Designing a nanobody against the quinol monooxygenase YgiN

The starting design is a 119-residue nanobody (VHH), set against YgiN from Burkholderiales, whose sequence here may be one domain of the protein.

Target: MGKTTMVRYKTHPGHAARNAELIAQVFAALARDRPAGIRYLVLRAEDGLSFTHVATLEDGLPVHPLTSLPEFQAFVADIRTRCEVPPEQTGAEVLGRYPA

Starting design: QVQLVESGGGLVQAGGSLRLSCAASGSIDNYLALGWYRQAPGKQRELVATIPIMAAPEYADSVKGRFTISRDNAKNTVYLQMNSLKPEDTAVYYCRHTRVIRRTVRDYWGQGTQVTVSS

Here is the predicted structure of the unmutated complex.
């Protein structure tokens, strides 16, 4: 059983495309390296500016599967400057997933 | 660059509570992990609690259920609420931030704040 975290933010209009490109690079790295113990979904809302990250990490992982990726570090490095509404991280309970 | 200032330490009787604060001189939005470590005399520095980015907080087994880590983004501050304190919790407590600066991962440490729990 893992624990789920939700992060929400809104980019400035001129930064949404760069934010999406950085996210695409993270997912390319995940597809390449296939780290165990993570389920990760990133959504861009219909306004084109609002992003939601949902991550579920298994307990007791020896290495955080995102923070060790150079691509994820690049995404984090200037995230505040891309955001009109800054990131807010909260815990979440998964009430359901289909398919499982 | 980033300076971390701990406060809230002191002397407290067993069973008591303290709240430690770690104020950062700048924004903490580019963090990978925010946390607290402690070092008792003659012992190695050990993790107490951490908030990794995109993950739930993690706690050392010895403090689980008694300590709570939290953050206030508006104040660039990380807190450690310490309840049901025991003499074994006596140590210097250090704030640690792992952050990304110009695409480089950097660790920042505070100078430490003493917590002493008397019997």
């Amino acid at each position: 059983m893992g624990k789920t975290t939700m992060v929400r933010y809104k980019t400035h209009p001129g930064h949404a495309a760069r934010n999406a490109e950085l996210i695409a690079q993270v997912f390319a790295a995940l597809a390449r390296d296939r780290p165990a113990g993570i389920r990760y979904l990133v959504l861009r809302a219909e306004d084109g500016l609002s992003f939601t990250h949902v991550a579920t990490l298994e307990d007791g992982l020896p290495v955080h599967p995102l923070t060790s990726l150079p691509e994820f570090q690049a995404f984090v490095a200037d995230i505040r400057t891309r955001c009109e509404v800054p990131p807010e991280q909260t815990g979440a309970e998964v009430l359901g997933r289909y398919p499982a | 660059q980033v300076q971390l200032v701990e406060s809230g330490g002191g002397l407290v009787q067993a069973g008591g509570s303290l709240r430690l604060s770690c104020a950062a001189s700048g924004s903490i939005d580019n963090y990978l992990a925010l946390g607290w470590y402690r070092q008792a005399p003659g012992k190695q520095r050990e993790l107490v609690a951490t908030i990794p980015i995109m993950a739930a907080p993690e706690y050392a087994d010895s403090v689980k259920g008694r300590f709570t880590i939290s953050r206030d983004n508006a104040k660039n501050t990380v807190y450690l609420q310490m309840n049901s304190l025991k003499p074994e919790d006596t140590a210097v407590y250090y704030c640690r931030h792992t952050r990304v600066i110009r695409r480089t991962v950097r660790d920042y440490w505070g100078q430490g704040t003493q917590v002493t729990v008397s019997s």

Residues are numbered sequentially along each chain, not by an antibody scheme. The binder's CDR2 lies along the target's strands, making backbone hydrogen bonds to Gln89 and to His64 in a loop. The binder's CDR1 and CDR3 meet helical residues of the target, including Gln73, Val76, Ala77 and Arg80.

All structures here are predictions, and every outcome is computed from the modelled interface rather than measured. Each trial makes a substitution in the parent, the best design so far, and is compared with it.

1. The binder's Asn30, in CDR1, only brushes the target's Val76 and Ala77. What does N30R do? It is predicted to weaken binding greatly, and the variant has no reliable pose. A long, positive side chain may be hard to accommodate so near the target's Arg80.

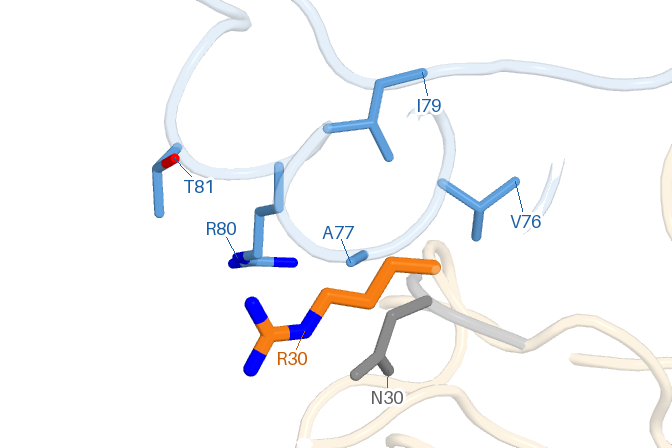
N30R near the target's Val76, Ala77 and Arg80, with the old side chain gray, the new one orange and target residues blue. Throughout, dashed lines are the polar contacts of just the one model drawn; the description keeps to bonds found in a majority of the models.

2. In CDR3, the binder's Val100 rests on the target's Gln73 and Ala77. How does V100Q fare? The variant ranks far lower, and its placement on the target is uncertain. Glutamine is longer and more polar than valine, which probably suits this close contact with a helix poorly.

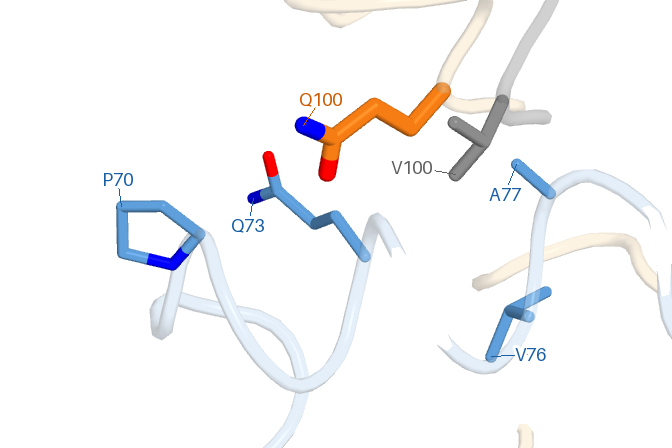
V100Q laid onto the parent's pose, with the target's Gln73, Val76 and Ala77.

3. The binder's Ile53 packs against the target's Phe72 and makes a backbone hydrogen bond to His64. What follows from I53V, which removes one carbon? Predicted binding weakens, and no dependable pose emerges. The extra reach of isoleucine may be needed to meet the aromatic ring.

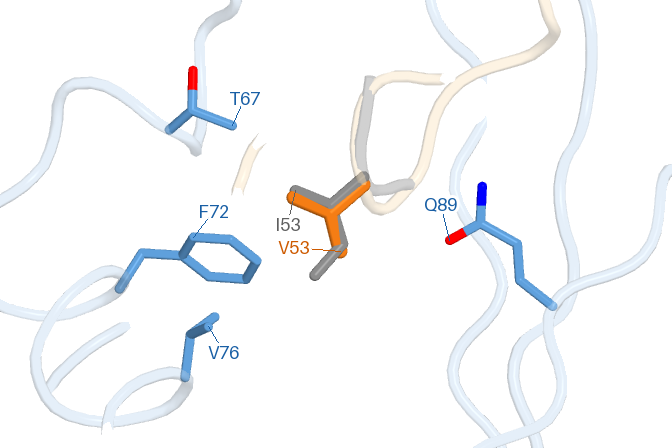
I53V beside the target's Thr67, Phe72 and Val76.

4. Ile51, in the binder's CDR2, makes only glancing contact with the target's Gln89. What happens with I51G? It ranks lower, with no well-defined complex. So faint a contact hardly explains this. More likely the hydrophobic side chain supports CDR2 from within, and glycine leaves the loop too flexible.

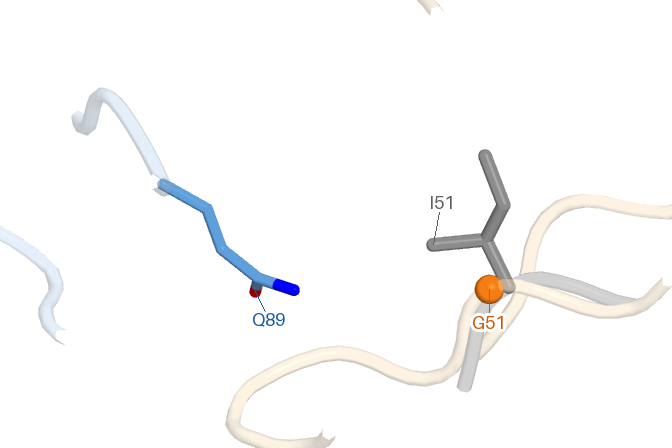
I51G with the target's Gln89.

5. The binder's Met54 sits in a pocket formed by the target's Val7, Tyr40, His53, Ala55 and Leu66, and its backbone bonds to Gln89. How does M54L compare? It is predicted to strengthen binding and becomes the parent. Leu54 keeps those contacts and adds packing on the target's Phe72 and a backbone hydrogen bond to Thr5. The binder's Leu32 also gains Phe72, and the binder's Ala55 gains a backbone bond to Thr5. Leucine's more compact shape seems to let the loop settle closer to the strand.

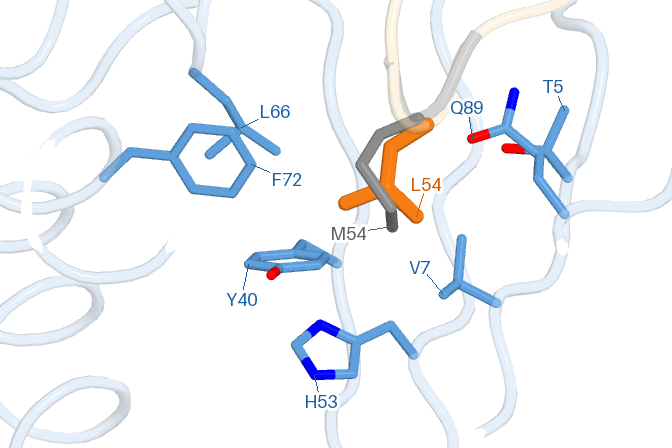
M54L among the target's Thr5, Val7, Tyr40, His53, Leu66 and Phe72.

6. The binder's Leu54 now fills that pocket and bonds through its backbone to the target's Thr5 and Gln89. What about its isomer, in L54I? This ranks far below the parent, and the pose becomes unreliable. Isoleucine branches right beside the backbone, unlike leucine or methionine, so it may crowd the pocket or strain those bonds.

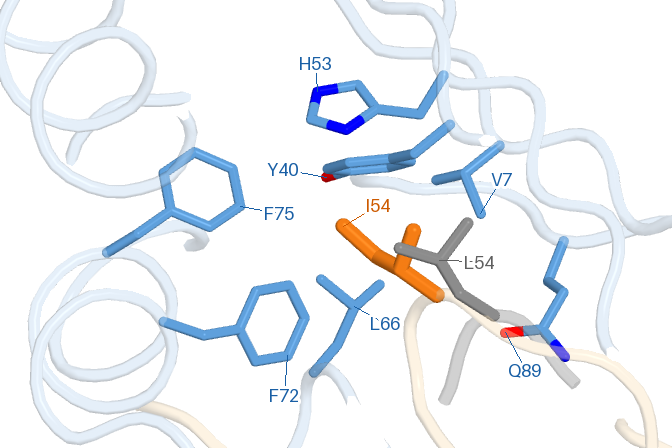
L54I with the target's Val7, Tyr40, His53, Leu66 and Phe72.

7. Arg103, in the binder's CDR3, just grazes the target's Ala77. What is the effect of R103K? The ranking is essentially unchanged, and the parent stays. Lys103 has no lasting contact with the target, which suggests that exchanging one positive side chain for another matters little at this edge.

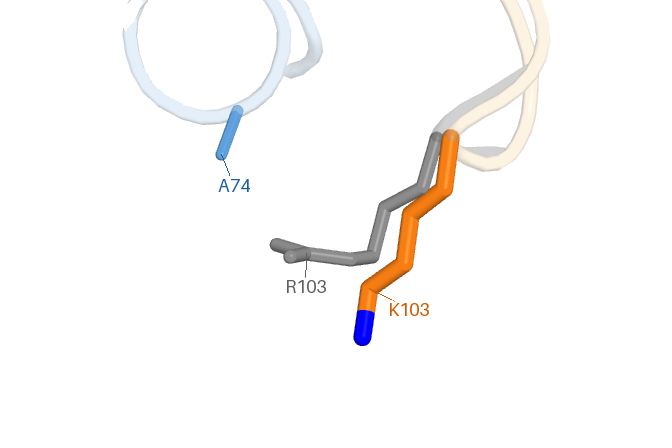
R103K near the target's Ala74.

8. The binder's Ala55 makes backbone hydrogen bonds to the target's Thr5 and Gln89. How does the interface respond to A55Y? Binding is predicted to weaken sharply, with no trustworthy pose. Where a backbone lies this close to the target, there is probably no room for an aromatic ring.

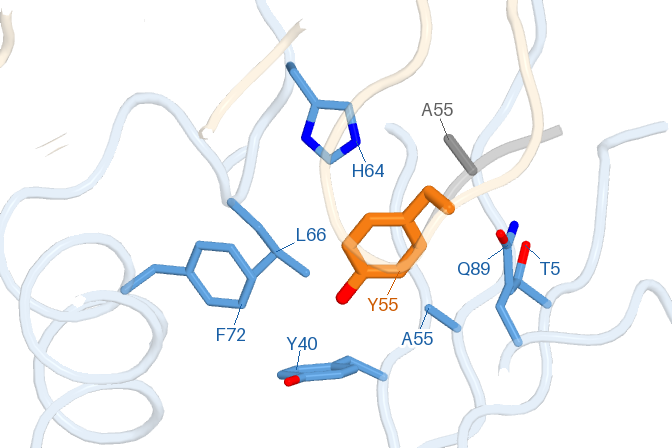
A55Y among the target's Thr5, Tyr40, His64 and Gln89.

9. In the current parent, the binder's Val100 touches the target's Gln73, Val76 and Ala77. What does V100T bring? It ranks lower. Thr100 still meets Gln73 and Ala77 but loses Val76. Threonine has nearly valine's shape, with a hydroxyl in place of a methyl, so this patch appears to prefer a nonpolar surface.

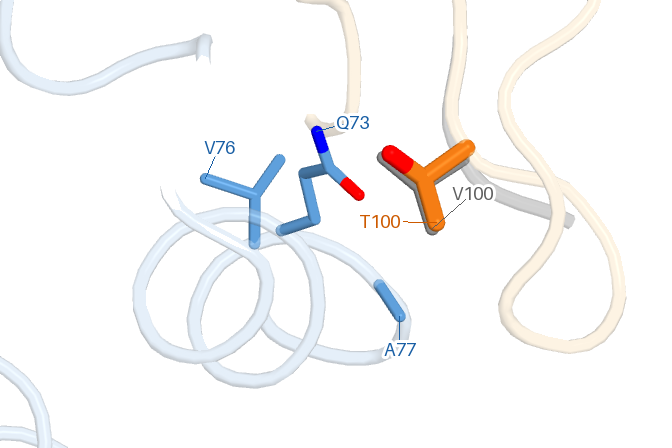
V100T against the target's Gln73, Val76 and Ala77.

10. The binder's Asp29 lies against the target's Arg80 and Pro87. Where does D29Q rank? It falls far below the parent, and the variant cannot be placed with confidence. Aspartate forms a salt bridge with Arg80 in the starting design, so losing the negative charge is a likely cause, though the added length may also matter.

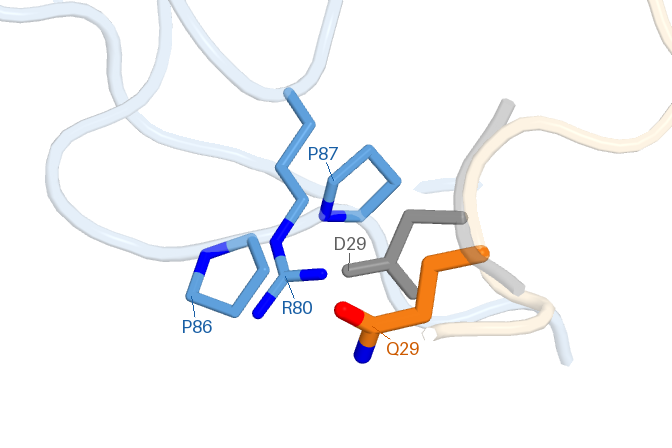
D29Q beside the target's Arg80, Pro86 and Pro87.

11. Pro52, in the binder's CDR2, makes a backbone hydrogen bond to the target's Gln89. What comes of P52K? The substitution is predicted to strengthen binding and is carried forward. Lys52 keeps the bond and also packs on the target's His64. No salt bridge appears, so the gain may come from the long side chain reaching a surface that proline misses.

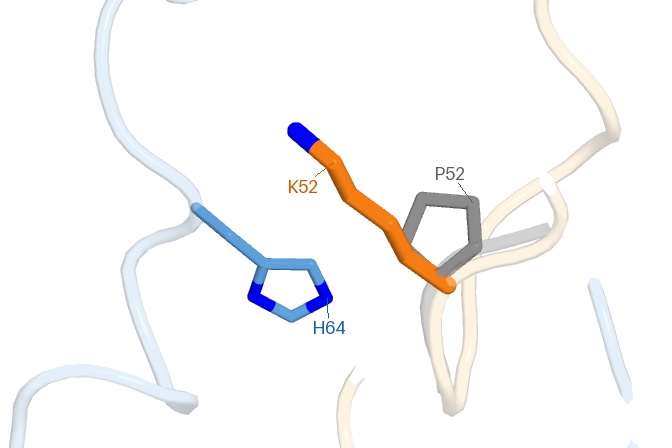
P52K with the target's His64.

12. The binder's Val100 still rests on the target's Gln73, Val76 and Ala77. How does V100N do? It ranks much lower. Asn100 keeps Gln73 and Ala77 and adds a hydrogen bond to the backbone of Gln73, but loses Val76, while the binder's Leu32 loses the target's Phe72. The new bond apparently cannot repay the lost nonpolar packing.

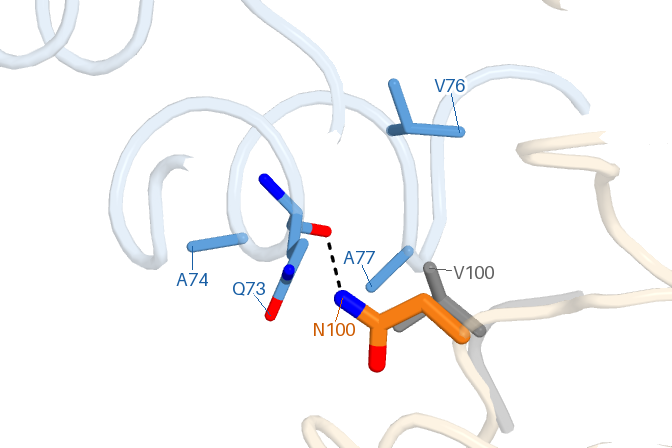
V100N beside the target's Gln73, Val76 and Ala77.

13. What if V100Y puts a ring where the binder's valine meets the target's Gln73, Val76 and Ala77? Predicted binding is much weaker. Tyr100 lies on Gln73, Ala74 and Ala77 and misses Val76. The binder's Asn30 gains a hydrogen bond to the backbone of Ala77 and its Ile53 gains Val76, but its Tyr31 loses a hydrogen bond to the target's Gln89. The bulky ring seems to shift how the binder sits.

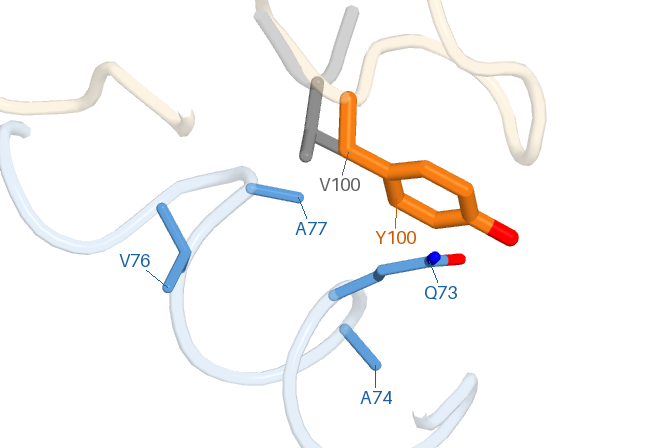
V100Y with the target's Gln73, Ala74, Val76 and Ala77.

14. Arg99, in the binder's CDR3, has no consistent contact with the target. What is the result of R99L? It ranks higher and becomes the parent. Leu99 makes no steady contact either, though the binder's Asn30 now packs on the target's Ala77. The contacts say little about why, and the effect may be indirect, through the shape or charge of the loops.

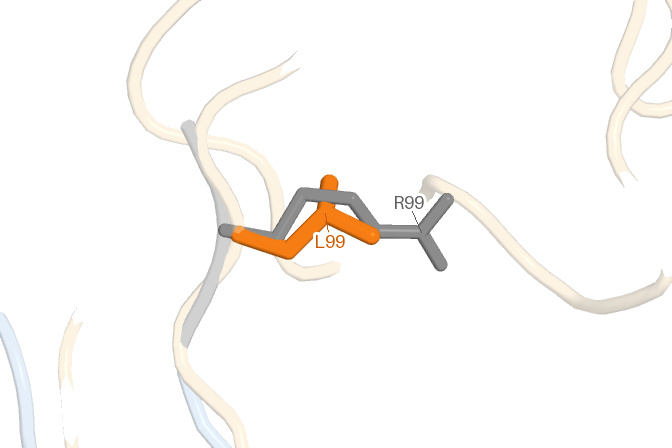
R99L, with no target residue near enough to be drawn.

15. The binder's Ile51 still only skims the target's Gln89. How does I51L compare? It ranks about level, so the parent is kept. Leu51 skims Gln89 in the same way, while the binder's Leu54 loses its contact with the target's Leu66. Taken with the glycine result, this suggests that hydrophobic bulk matters more here than exact shape.

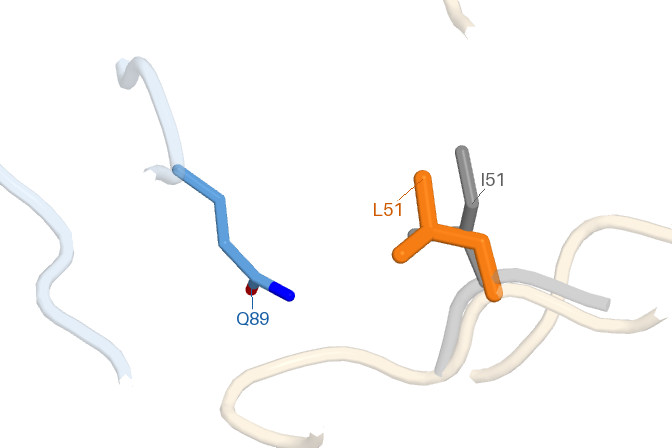
I51L near the target's Gln89.

16. The binder's Leu54 occupies the pocket lined by the target's Val7, Tyr40, His53, Ala55, Leu66 and Phe72. What does L54K do there? It is predicted to weaken binding severely, and no convincing pose remains. Burying a charge among these largely nonpolar and aromatic side chains is probably costly.

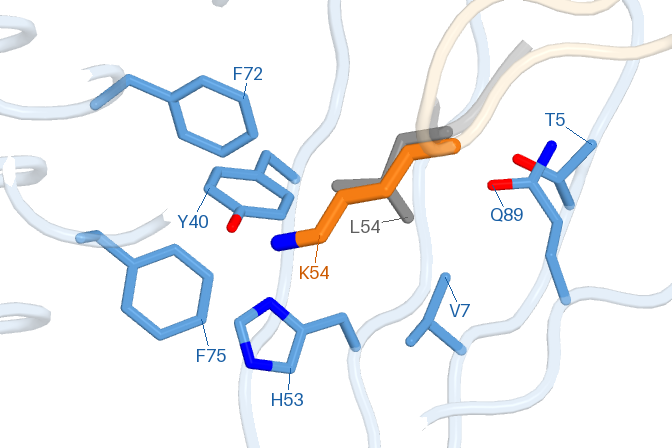
L54K laid onto the parent's pose, with the target's Val7, Tyr40, His53 and Phe72.

The best design overall comes from trial 14 and carries M54L, P52K and R99L. It ranks far higher than the starting design, and its interface is predicted with confidence.

Final design: QVQLVESGGGLVQAGGSLRLSCAASGSIDNYLALGWYRQAPGKQRELVATIKILAAPEYADSVKGRFTISRDNAKNTVYLQMNSLKPEDTAVYYCRHTLVIRRTVRDYWGQGTQVTVSS

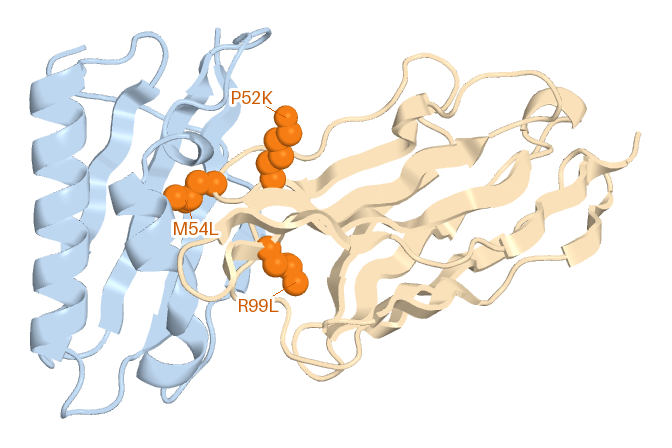
The whole final complex, with the target pale blue, the binder pale orange and the side chains that differ from the start as orange spheres.

The predictions favor a binder whose CDR2 fits closely against the target's strands, with backbone hydrogen bonds to Thr5 and Gln89. At binder position 54, the pocket around the target's Val7, Tyr40 and Phe72 takes leucine best and methionine next, while isoleucine and lysine fare badly. Around it on the binder, the predictions favor a sizeable hydrophobic residue at 51, lysine at 52 to reach the target's His64, isoleucine over valine at 53, and alanine over tyrosine at 55.

On the helical side, they favor a small nonpolar residue at binder position 100, where valine covers the target's Gln73, Val76 and Ala77 and outranks every polar or larger replacement tried. They also favor aspartate at binder position 29, facing the target's Arg80, and asparagine over arginine at 30. Away from the main contacts, leucine is preferred to arginine at 99, and either arginine or lysine serves at 103. The changes to avoid are those that put charge in the pocket, add bulk where the backbones lie close, or trade nonpolar packing for a polar contact.